Minibinder design review: a GGDEF domain-containing protein from Lonsdalea populi

Target sequence: HWRLSSEAHTDPLTGLLNRRGLQEGLEMVMLEKKSVSVVVIDIDNFKKVNDTYGHDIGDEVIRQLGQQIRSNARKMDIMCRTGGEEFLMLLPGTDIHIASIIAERLRKSVERMIFPMCRHITVSLGVTSFTPKQCPLDMAVKTADNALYKAKNTGRNRVVVEYIAGGSIAPL

Starting binder sequence: MKKKTKKEKKEFKKFIKEYIEDLKEYMEKLAKKNGGKVKSYDIEELIEQFLKYLKDEGFDPDNEDEDDLFDALIKFLQKLIK

A model of the two together, with the target as the first chain:
């Protein structure tokens, strides 16, 4: 039952784009001639939050994280909830160094928040940059996902940066 | 457009200062990893350079939308690190 096309493109809990909205927003981002940065975000130990405090508290964590993501973004940035606890930011015209700073500021802001009931939540983040004419988005997202995997496996609550085109870059 | 209050101007200056401090920290980490030395930044001097950048680009920091000022800050920081 469809009522509004904007609801088909947004996540009702956070107001961020859903995956469909992300795909429709990509046309303008993929025209960017300079760097676009990709930030993938996952809530640390989110299953434990749901198991311990129930889905209502988990939903509130997601809602508040969505607000933090929006607060750390410009109007031209694309912000998407890609899964239950997974988020993505596309930052047009933003190089990897600035994107790393943005990601670290987001990580710090979440770390400092006090969430209802569960109190302390952290996120892990993977960051990369690409030039859309030289690299497809799905390769950039995969690279950022690999960086996120490293963030989770090296202790969580951290930003890992990975470069496209064969470079392995140590985390910041 | 409504001019920013004294409190709003102070909060905006704090926001810029925090971003510039985070840039400095990031560049120091990167230089240590690569064995180089990072240029020392005077935070207040960089804030004044950003305000001059805004004026040169035609922005009035007292009257501009926060999203436009944020975008301008990102652009300034990218020029600074190049």
């Amino acid at each position: 039952h469809w009522r509004l096309s904007s609801e088909a493109h947004t996540d009702p809990l956070t107001g961020l784009l859903n995956r469909r909205g992300l795909q429709e927003g990509l046309e303008m981002v993929m025209l960017e001639k300079k760097s676009v940065s990709v930030v993938v975000i996952d809530i640390d130990n989110f299953k434990k939050v749901n198991d311990t405090y129930g889905h209502d508290i988990g939903d509130e964590v997601i809602r508040q994280l969505g607000q933090q993501i929006r607060s750390n973004a410009r109007k031209m940035d694309i912000m998407c909830r890609t899964g239950g606890e997974e988020f993505l930011m596309l930052l047009p015209g933003t190089d990897i160094h600035i994107a790393s700073i943005i990601a670290e500021r987001l990580r710090k802001s979440v770390e400092r928040m006090i969430f209802p009931m569960c109190r302390h939540i952290t996120v892990s983040l993977g960051v990369t940059s690409f030039t859309p004419k030289q690299c497809p988005l799905d390769m950039a997202v995969k690279t950022a996902d690999n960086a996120l995997y490293k963030a989770k496996n090296t202790g969580r609550n951290r930003v890992v940066v990975e470069y496209i085109a064969g470079g392995s870059i140590a985390p910041l | 457009m409504k001019k920013k209050t004294k409190k709003e101007k102070k909060e905006f200056k704090k926001f810029i200062k925090e971003y510039i401090e985070d840039l400095k920290e990031y560049m120091e980490k990167l230089a240590k990893k690569n064995g180089g030395k990072v240029k020392s930044y005077d935070i207040e001097e960089l804030i004044e350079q950003f305000l001059k950048y805004l004026k040169d680009e035609g922005f009035d920091p007292d009257n501009e939308d926060e999203d436009d000022l944020f975008d301008a800050l990102i652009k300034f920081l990218q020029k600074l690190i190049k």

All structures and outcomes here are computed predictions, not laboratory measurements.

1. E18S/K33R changes the binder's first helix, where E18 only grazes target R105 and K33 has no lasting contact. The pair seems, by prediction, to help binding. S18 hydrogen-bonds to R105, with backbone participation, while R33 stays clear of the target. A short polar side chain may let the helix settle closer to the arginine, although neither mutation is tested alone. This design becomes the reference.

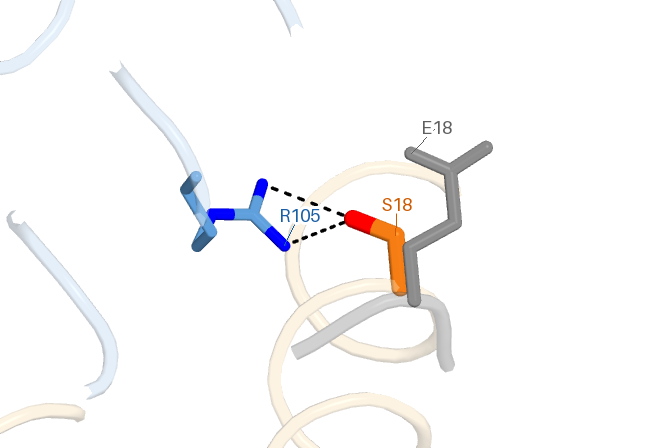
E18S beside target R105, with the old side chain in gray, the new one in orange and target residues in blue. Here and below, any dashes link polar atoms that lie close in one sampled model; the discussion ignores those that don't recur across predictions.

2. D67T/I81Y alters the binder's third helix, where D67 rests against target K75 and I81 against target H97 and I98. The model flags this design as probably far looser than the reference. Neither new residue keeps a stable contact, and the binder shifts position. Losing an acid near a lysine or adding a bulky ring at the helix end could each be responsible. The reference stays.

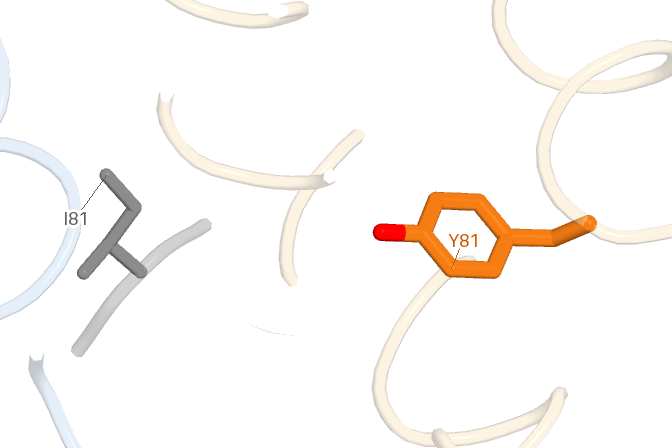
I81Y, with the old binder laid onto the new pose and no target residue near enough to draw.

3. D71E/I81Q replaces binder D71, which forms a salt bridge with target R74 and touches M76, and binder I81, which lies against target H97 and I98. Put simply, the binder is predicted to stick less tightly. E71 keeps its neighbors but loses the salt bridge. Q81 still meets H97 and hydrogen-bonds to target D95, but leaves I98. The new hydrogen bond apparently does not make up for those losses, and both mutations are dropped.

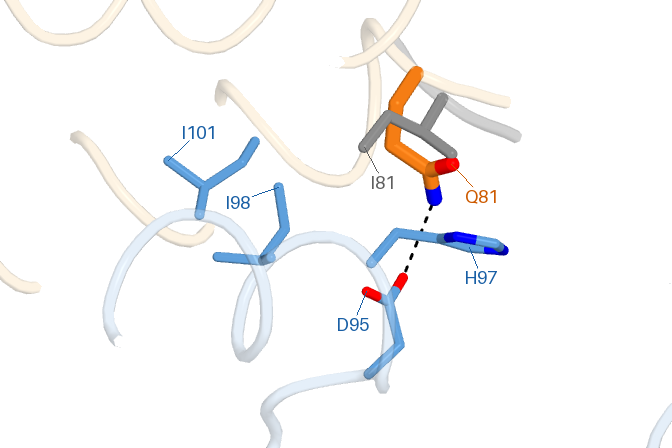
I81Q with target D95, H97, I98 and I101.

4. S18N/Y19R changes binder S18, hydrogen-bonded to target R105, and Y19, which covers target I101, I102 and R105. Modeling suggests a large loss of affinity. No reliable bound arrangement emerges, so the new contacts are unknown. An arginine facing two isoleucines and another arginine is a plausible mismatch, though N18 may contribute. The reference is unchanged.

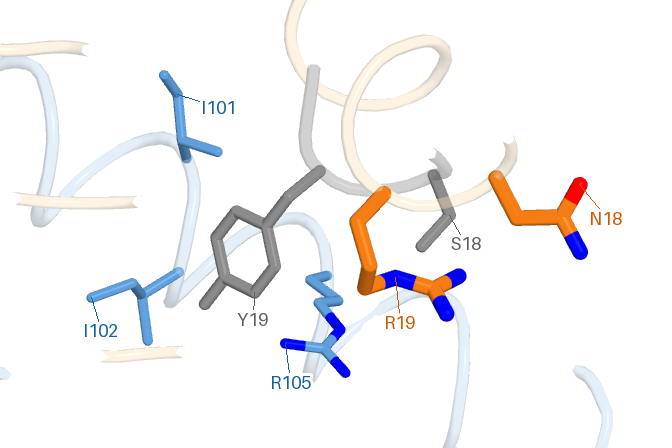
S18N/Y19R with target I101, I102 and R105.

5. D22E lengthens a first-helix acid that lies against target R105 and forms a salt bridge with it. This mutation appears in the model to impair binding severely. E22 still touches R105, but its salt bridge goes to target K108 instead, and the binder moves. Since the charge is the same, reach is the likely issue: the shorter aspartate seems to hold R105 in a way glutamate does not. D22 is retained.

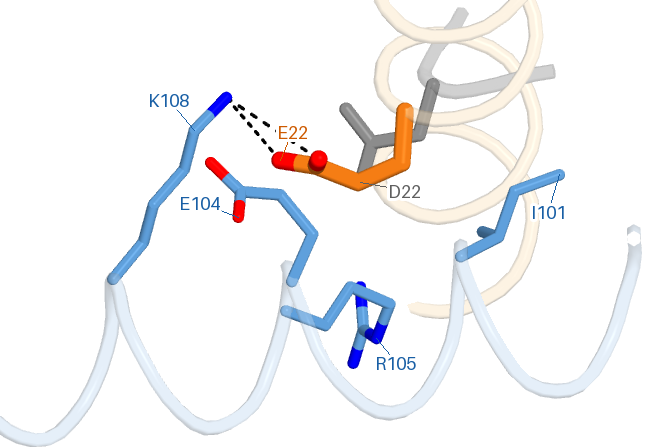
D22E with target I101, E104, R105 and K108.

6. Y19F removes the hydroxyl from the binder ring that sits on target I101, I102 and R105. As a result, predicted affinity rises. F19 keeps the same partners, while binder D67 gains contact with target R74 and binder I81 loses target I98. The site is largely nonpolar, so the ring probably fits better without a hydroxyl to bury. This design is the new reference.

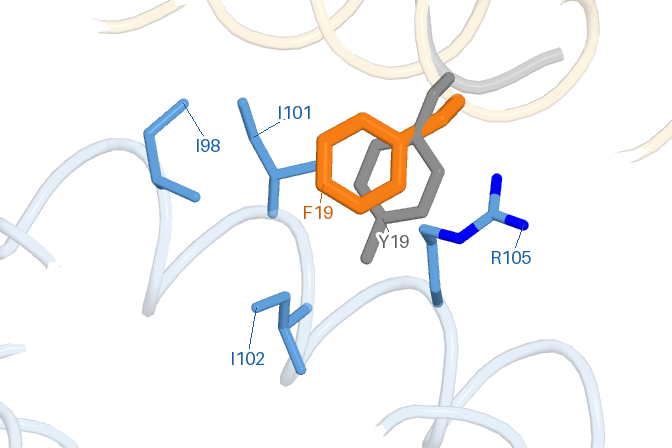
Y19F with target I98, I101, I102 and R105.

7. D65P replaces a binder loop residue that forms a salt bridge with target K75. In the prediction, it seems not to matter for binding. P65 makes no persistent contact, binder D67 loses target R74, and binder Q78 picks up target T94. The salt bridge looks dispensable, perhaps because it is exposed to water. The reference keeps D65.

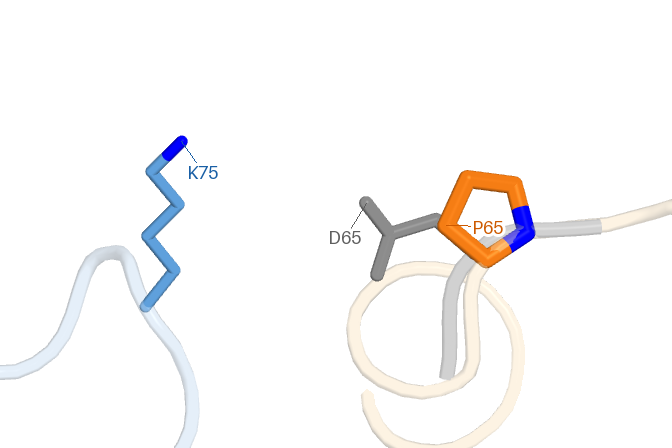
D65P beside target K75.

8. D22F/L77K replaces binder D22, which now pairs with both target R105 and K108, and third-helix L77, which brushes target I98. The design is flagged as probably much looser than the reference. The model cannot place it confidently. Phenylalanine cannot form the salt bridges, and lysine would bring a charge near a hydrophobic residue, so either could be at fault. Neither is kept.

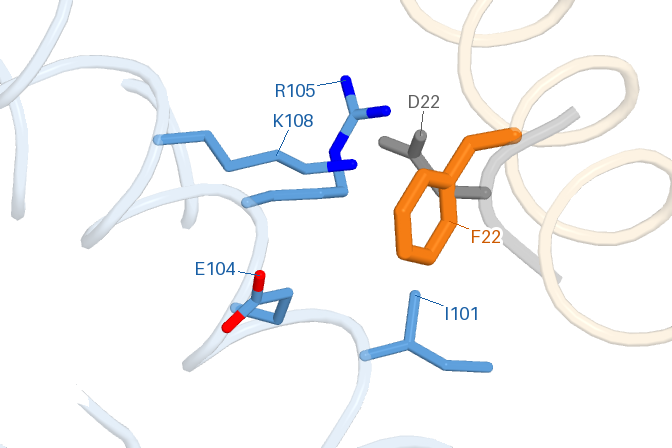
D22F, laid onto the earlier design's pose, with target I101, E104, R105 and K108.

9. F15M/F19L removes two rings from the binder's first helix: F15 lightly touches target R105, and F19 spans I101, I102 and R105. In short, the binder is expected to stick far less tightly. M15 has no regular contact, and L19 reaches only R105. The third helix's contacts also change: Q78 gains target T94 and I81 regains I98, but D67 and I74 lose target R74. Leucine may be too small to cover the isoleucines, though M15 could share the cost. The reference stands.

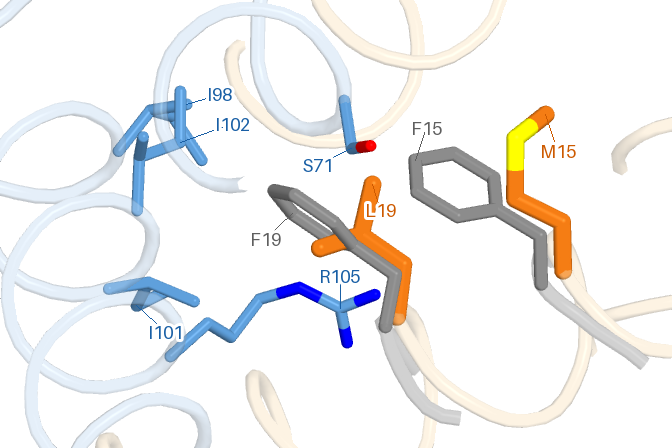
F15M/F19L with target S71, I98, I101, I102 and R105.

10. F19L/D71E changes the binder's ring over target I101, I102 and R105, along with its acid against target R74 and M76. Modeling indicates that much of the affinity is lost. There is no trustworthy complex to inspect. Designs 3 and 9 suggest that both helices lose some grip at once. The shared L19 again points to a need for a ring, without isolating the effect. Both mutations are discarded.

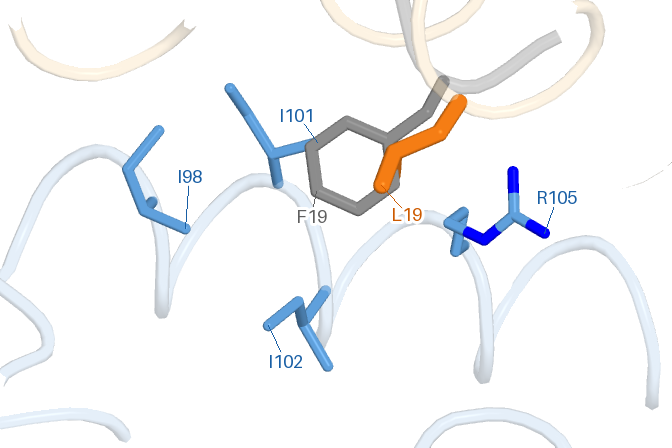
F19L with target I98, I101, I102 and R105.

11. F50Y/I74Y changes F50, in the binder's second helix and without steady target contact, and third-helix I74, which lies against target R74 and I98. The modeled pair appears to impair binding greatly. The binder repositions, with Y74 off the target, Y50 just reaching I98, and binder Y53 meeting target R74, I98 and I102. Binder F19 loses I102, and D67 loses target R74 and K75. The added bulk may force a poorer docking arrangement. The reference holds.

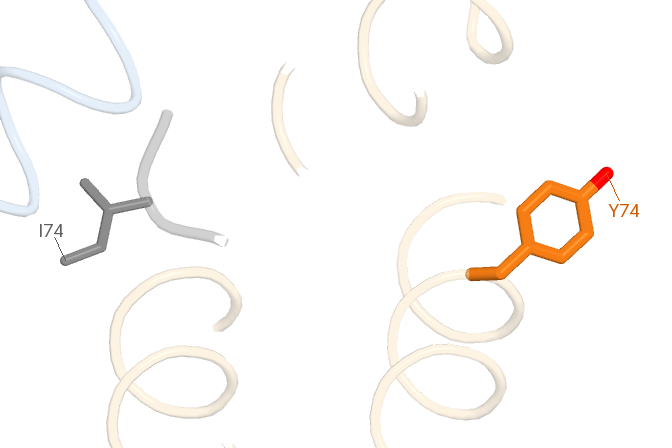
I74Y, with the old binder laid onto the new pose and no target residue within drawing range.

12. K6E/L23A changes first-helix K6, which has no stable target contact, and L23, which rests on target I101. With these mutations, computed affinity is gained. E6 also stays off the target and A23 only skims I101, but binder L77 now sits firmly against target I98. A smaller residue at 23 may let the helices seat better, or the added negative charge may suit this basic surface. The two effects are not separated. This design becomes the reference.

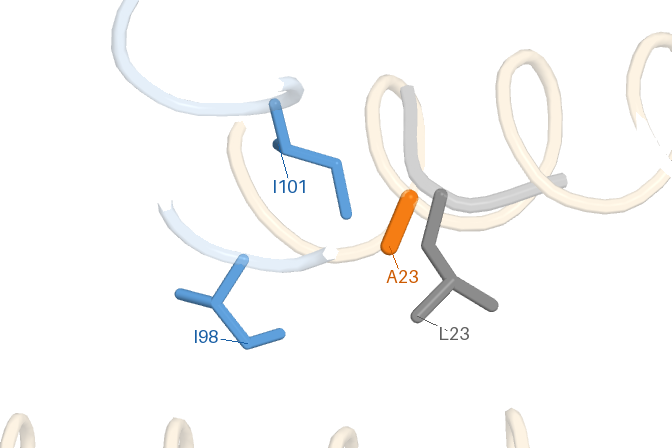
L23A with target I98 and I101.

13. E8Q/I74Y replaces binder E8, which makes no lasting contact, and binder I74, which touches target R74 and I98. The pair seems to hurt predicted binding. Q8 remains uninvolved. Y74 keeps both partners and adds target I102, but binder F70 loses target A73. The larger ring may push neighboring residues out of place. The reference is kept.

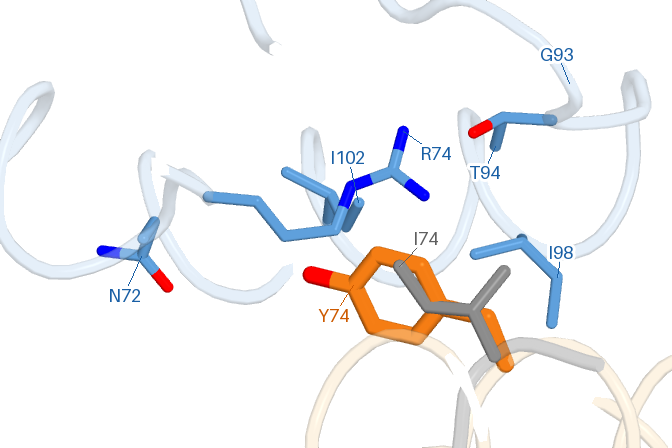
I74Y with target N72, R74, G93, T94, I98 and I102.

14. D71T/Q78E changes binder D71, salt-bridged to target R74 and touching M76, and binder Q78, which hydrogen-bonds to the backbone of target D95 and lies against D95 and I98. The model flags it as probably indistinguishable from the reference. T71 hydrogen-bonds to R74 but leaves M76. E78 preserves the glutamine's contacts despite placing a like charge near D95. Keeping polar links at both sites may suffice, although opposing effects could cancel. Neither mutation is carried forward.

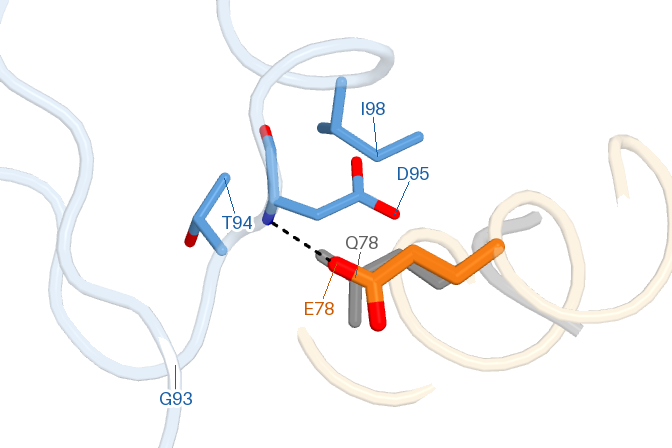
Q78E with target G93, T94, D95 and I98.

15. I74Y alone replaces the binder isoleucine against target R74 and I98. Simply put, it is predicted to make the binder stick less tightly. Y74 again adds target I102, while binder F70 loses A73 and binder D71 loses M76. Tyrosine is thus enough to cause a loss, probably by crowding its neighbors away from the target loop. I74 stays.

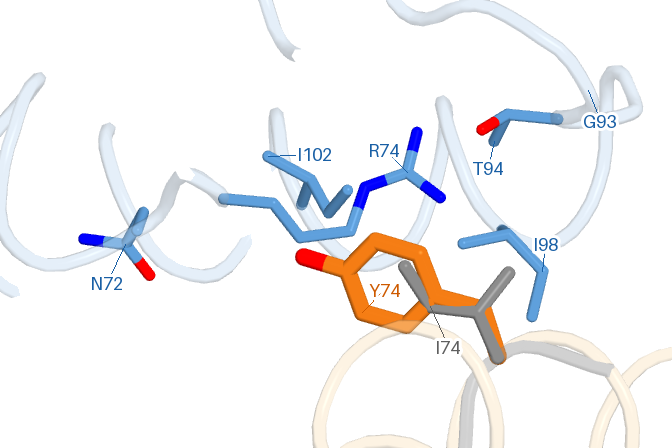
I74Y among target N72, R74, G93, T94, I98 and I102.

16. I74Y/Q78E changes binder I74, against target R74 and I98, together with Q78, against target D95 and I98. Modeling suggests the binder loses affinity. Y74 reaches I102 as before, and the same contacts with target A73 and M76 disappear. E78 keeps the backbone hydrogen bond, with its charge close to D95. The result resembles design 15, so the tyrosine is the likely cause. The reference does not change.

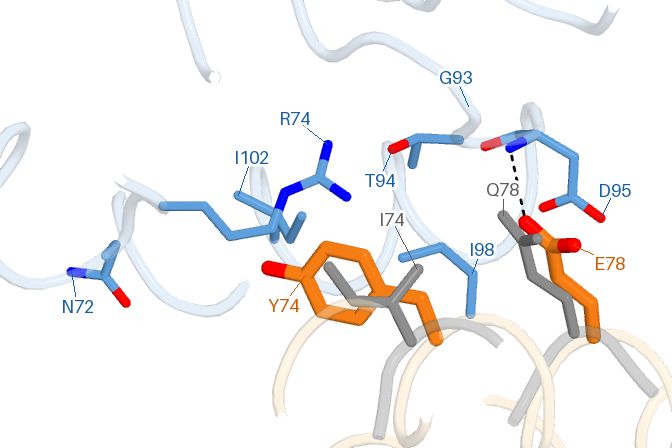
I74Y/Q78E with target N72, R74, G93, T94, D95, I98 and I102.

17. V38P alters a binder loop residue with no sustained target contact. In the model, it appears to leave binding unaffected. P38 also stays away from the target, and a new contact between binder L30 and target H97 brings no evident benefit. The loop is probably remote enough to tolerate proline. The mutation is not adopted.

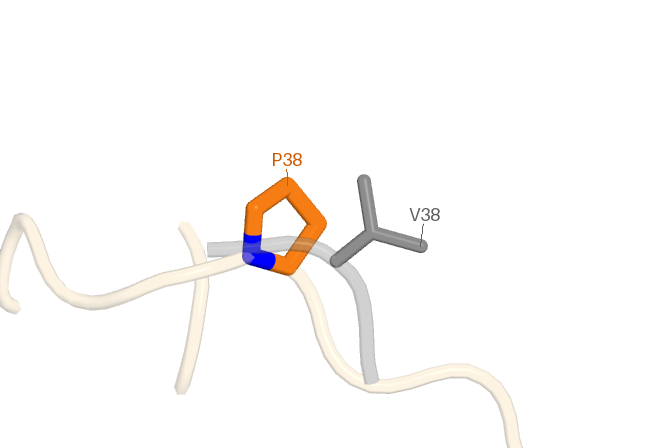
V38P, with no target residue close enough to be drawn.

The best overall is design 12, carrying K6E/E18S/Y19F/L23A/K33R. Its interface is confidently modeled, and it is predicted to bind far better than the starting design.

Final binder sequence: MKKKTEKEKKEFKKFIKSFIEDAKEYMEKLAKRNGGKVKSYDIEELIEQFLKYLKDEGFDPDNEDEDDLFDALIKFLQKLIK

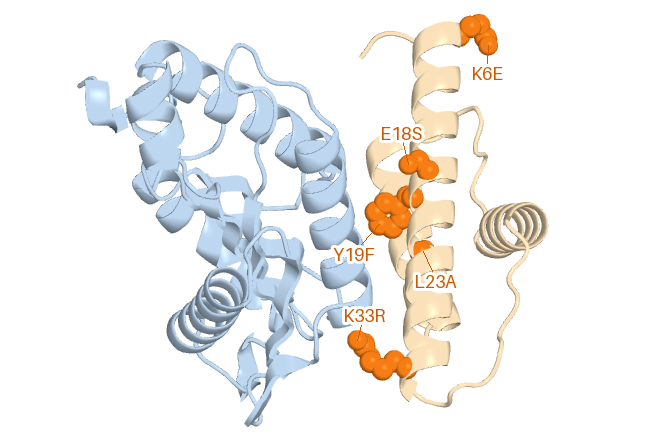
The final complex, with the target in pale blue, the binder in pale orange and side chains that differ from the start as orange spheres.

The predictions favor a binder that covers the target's hydrophobic I98, I101 and I102 and offers polar partners to the basic residues around them. On the binder's first helix, that means phenylalanine at 19 and aspartate at 22, facing target R105 and K108. Small residues at 18 and 23 accompany gains, each alongside another mutation. Binder E25 pairs with target K108, and Y26 contacts H97, S100 and I101, but neither is varied.

On the third helix, the predictions favor compact hydrophobic residues, with binder I74 and L77 against target I98 and I81 against H97. Binder D67, D71 and the untested F70 hold the target stretch from N72 to M76, and Q78 reaches the backbone of target D95. Binder positions 38 and 65 tolerate proline, and 71 and 78 accept the polar pair D71T/Q78E.

The clearest mutations to avoid are D22E and I74Y, each predicted to weaken binding by itself. Designs that remove the ring at 19, replace I81 or carry D71E also fare worse, though always with a second mutation present. On this target, the predictions favor side chains of the right size and reach over larger ones that add contacts.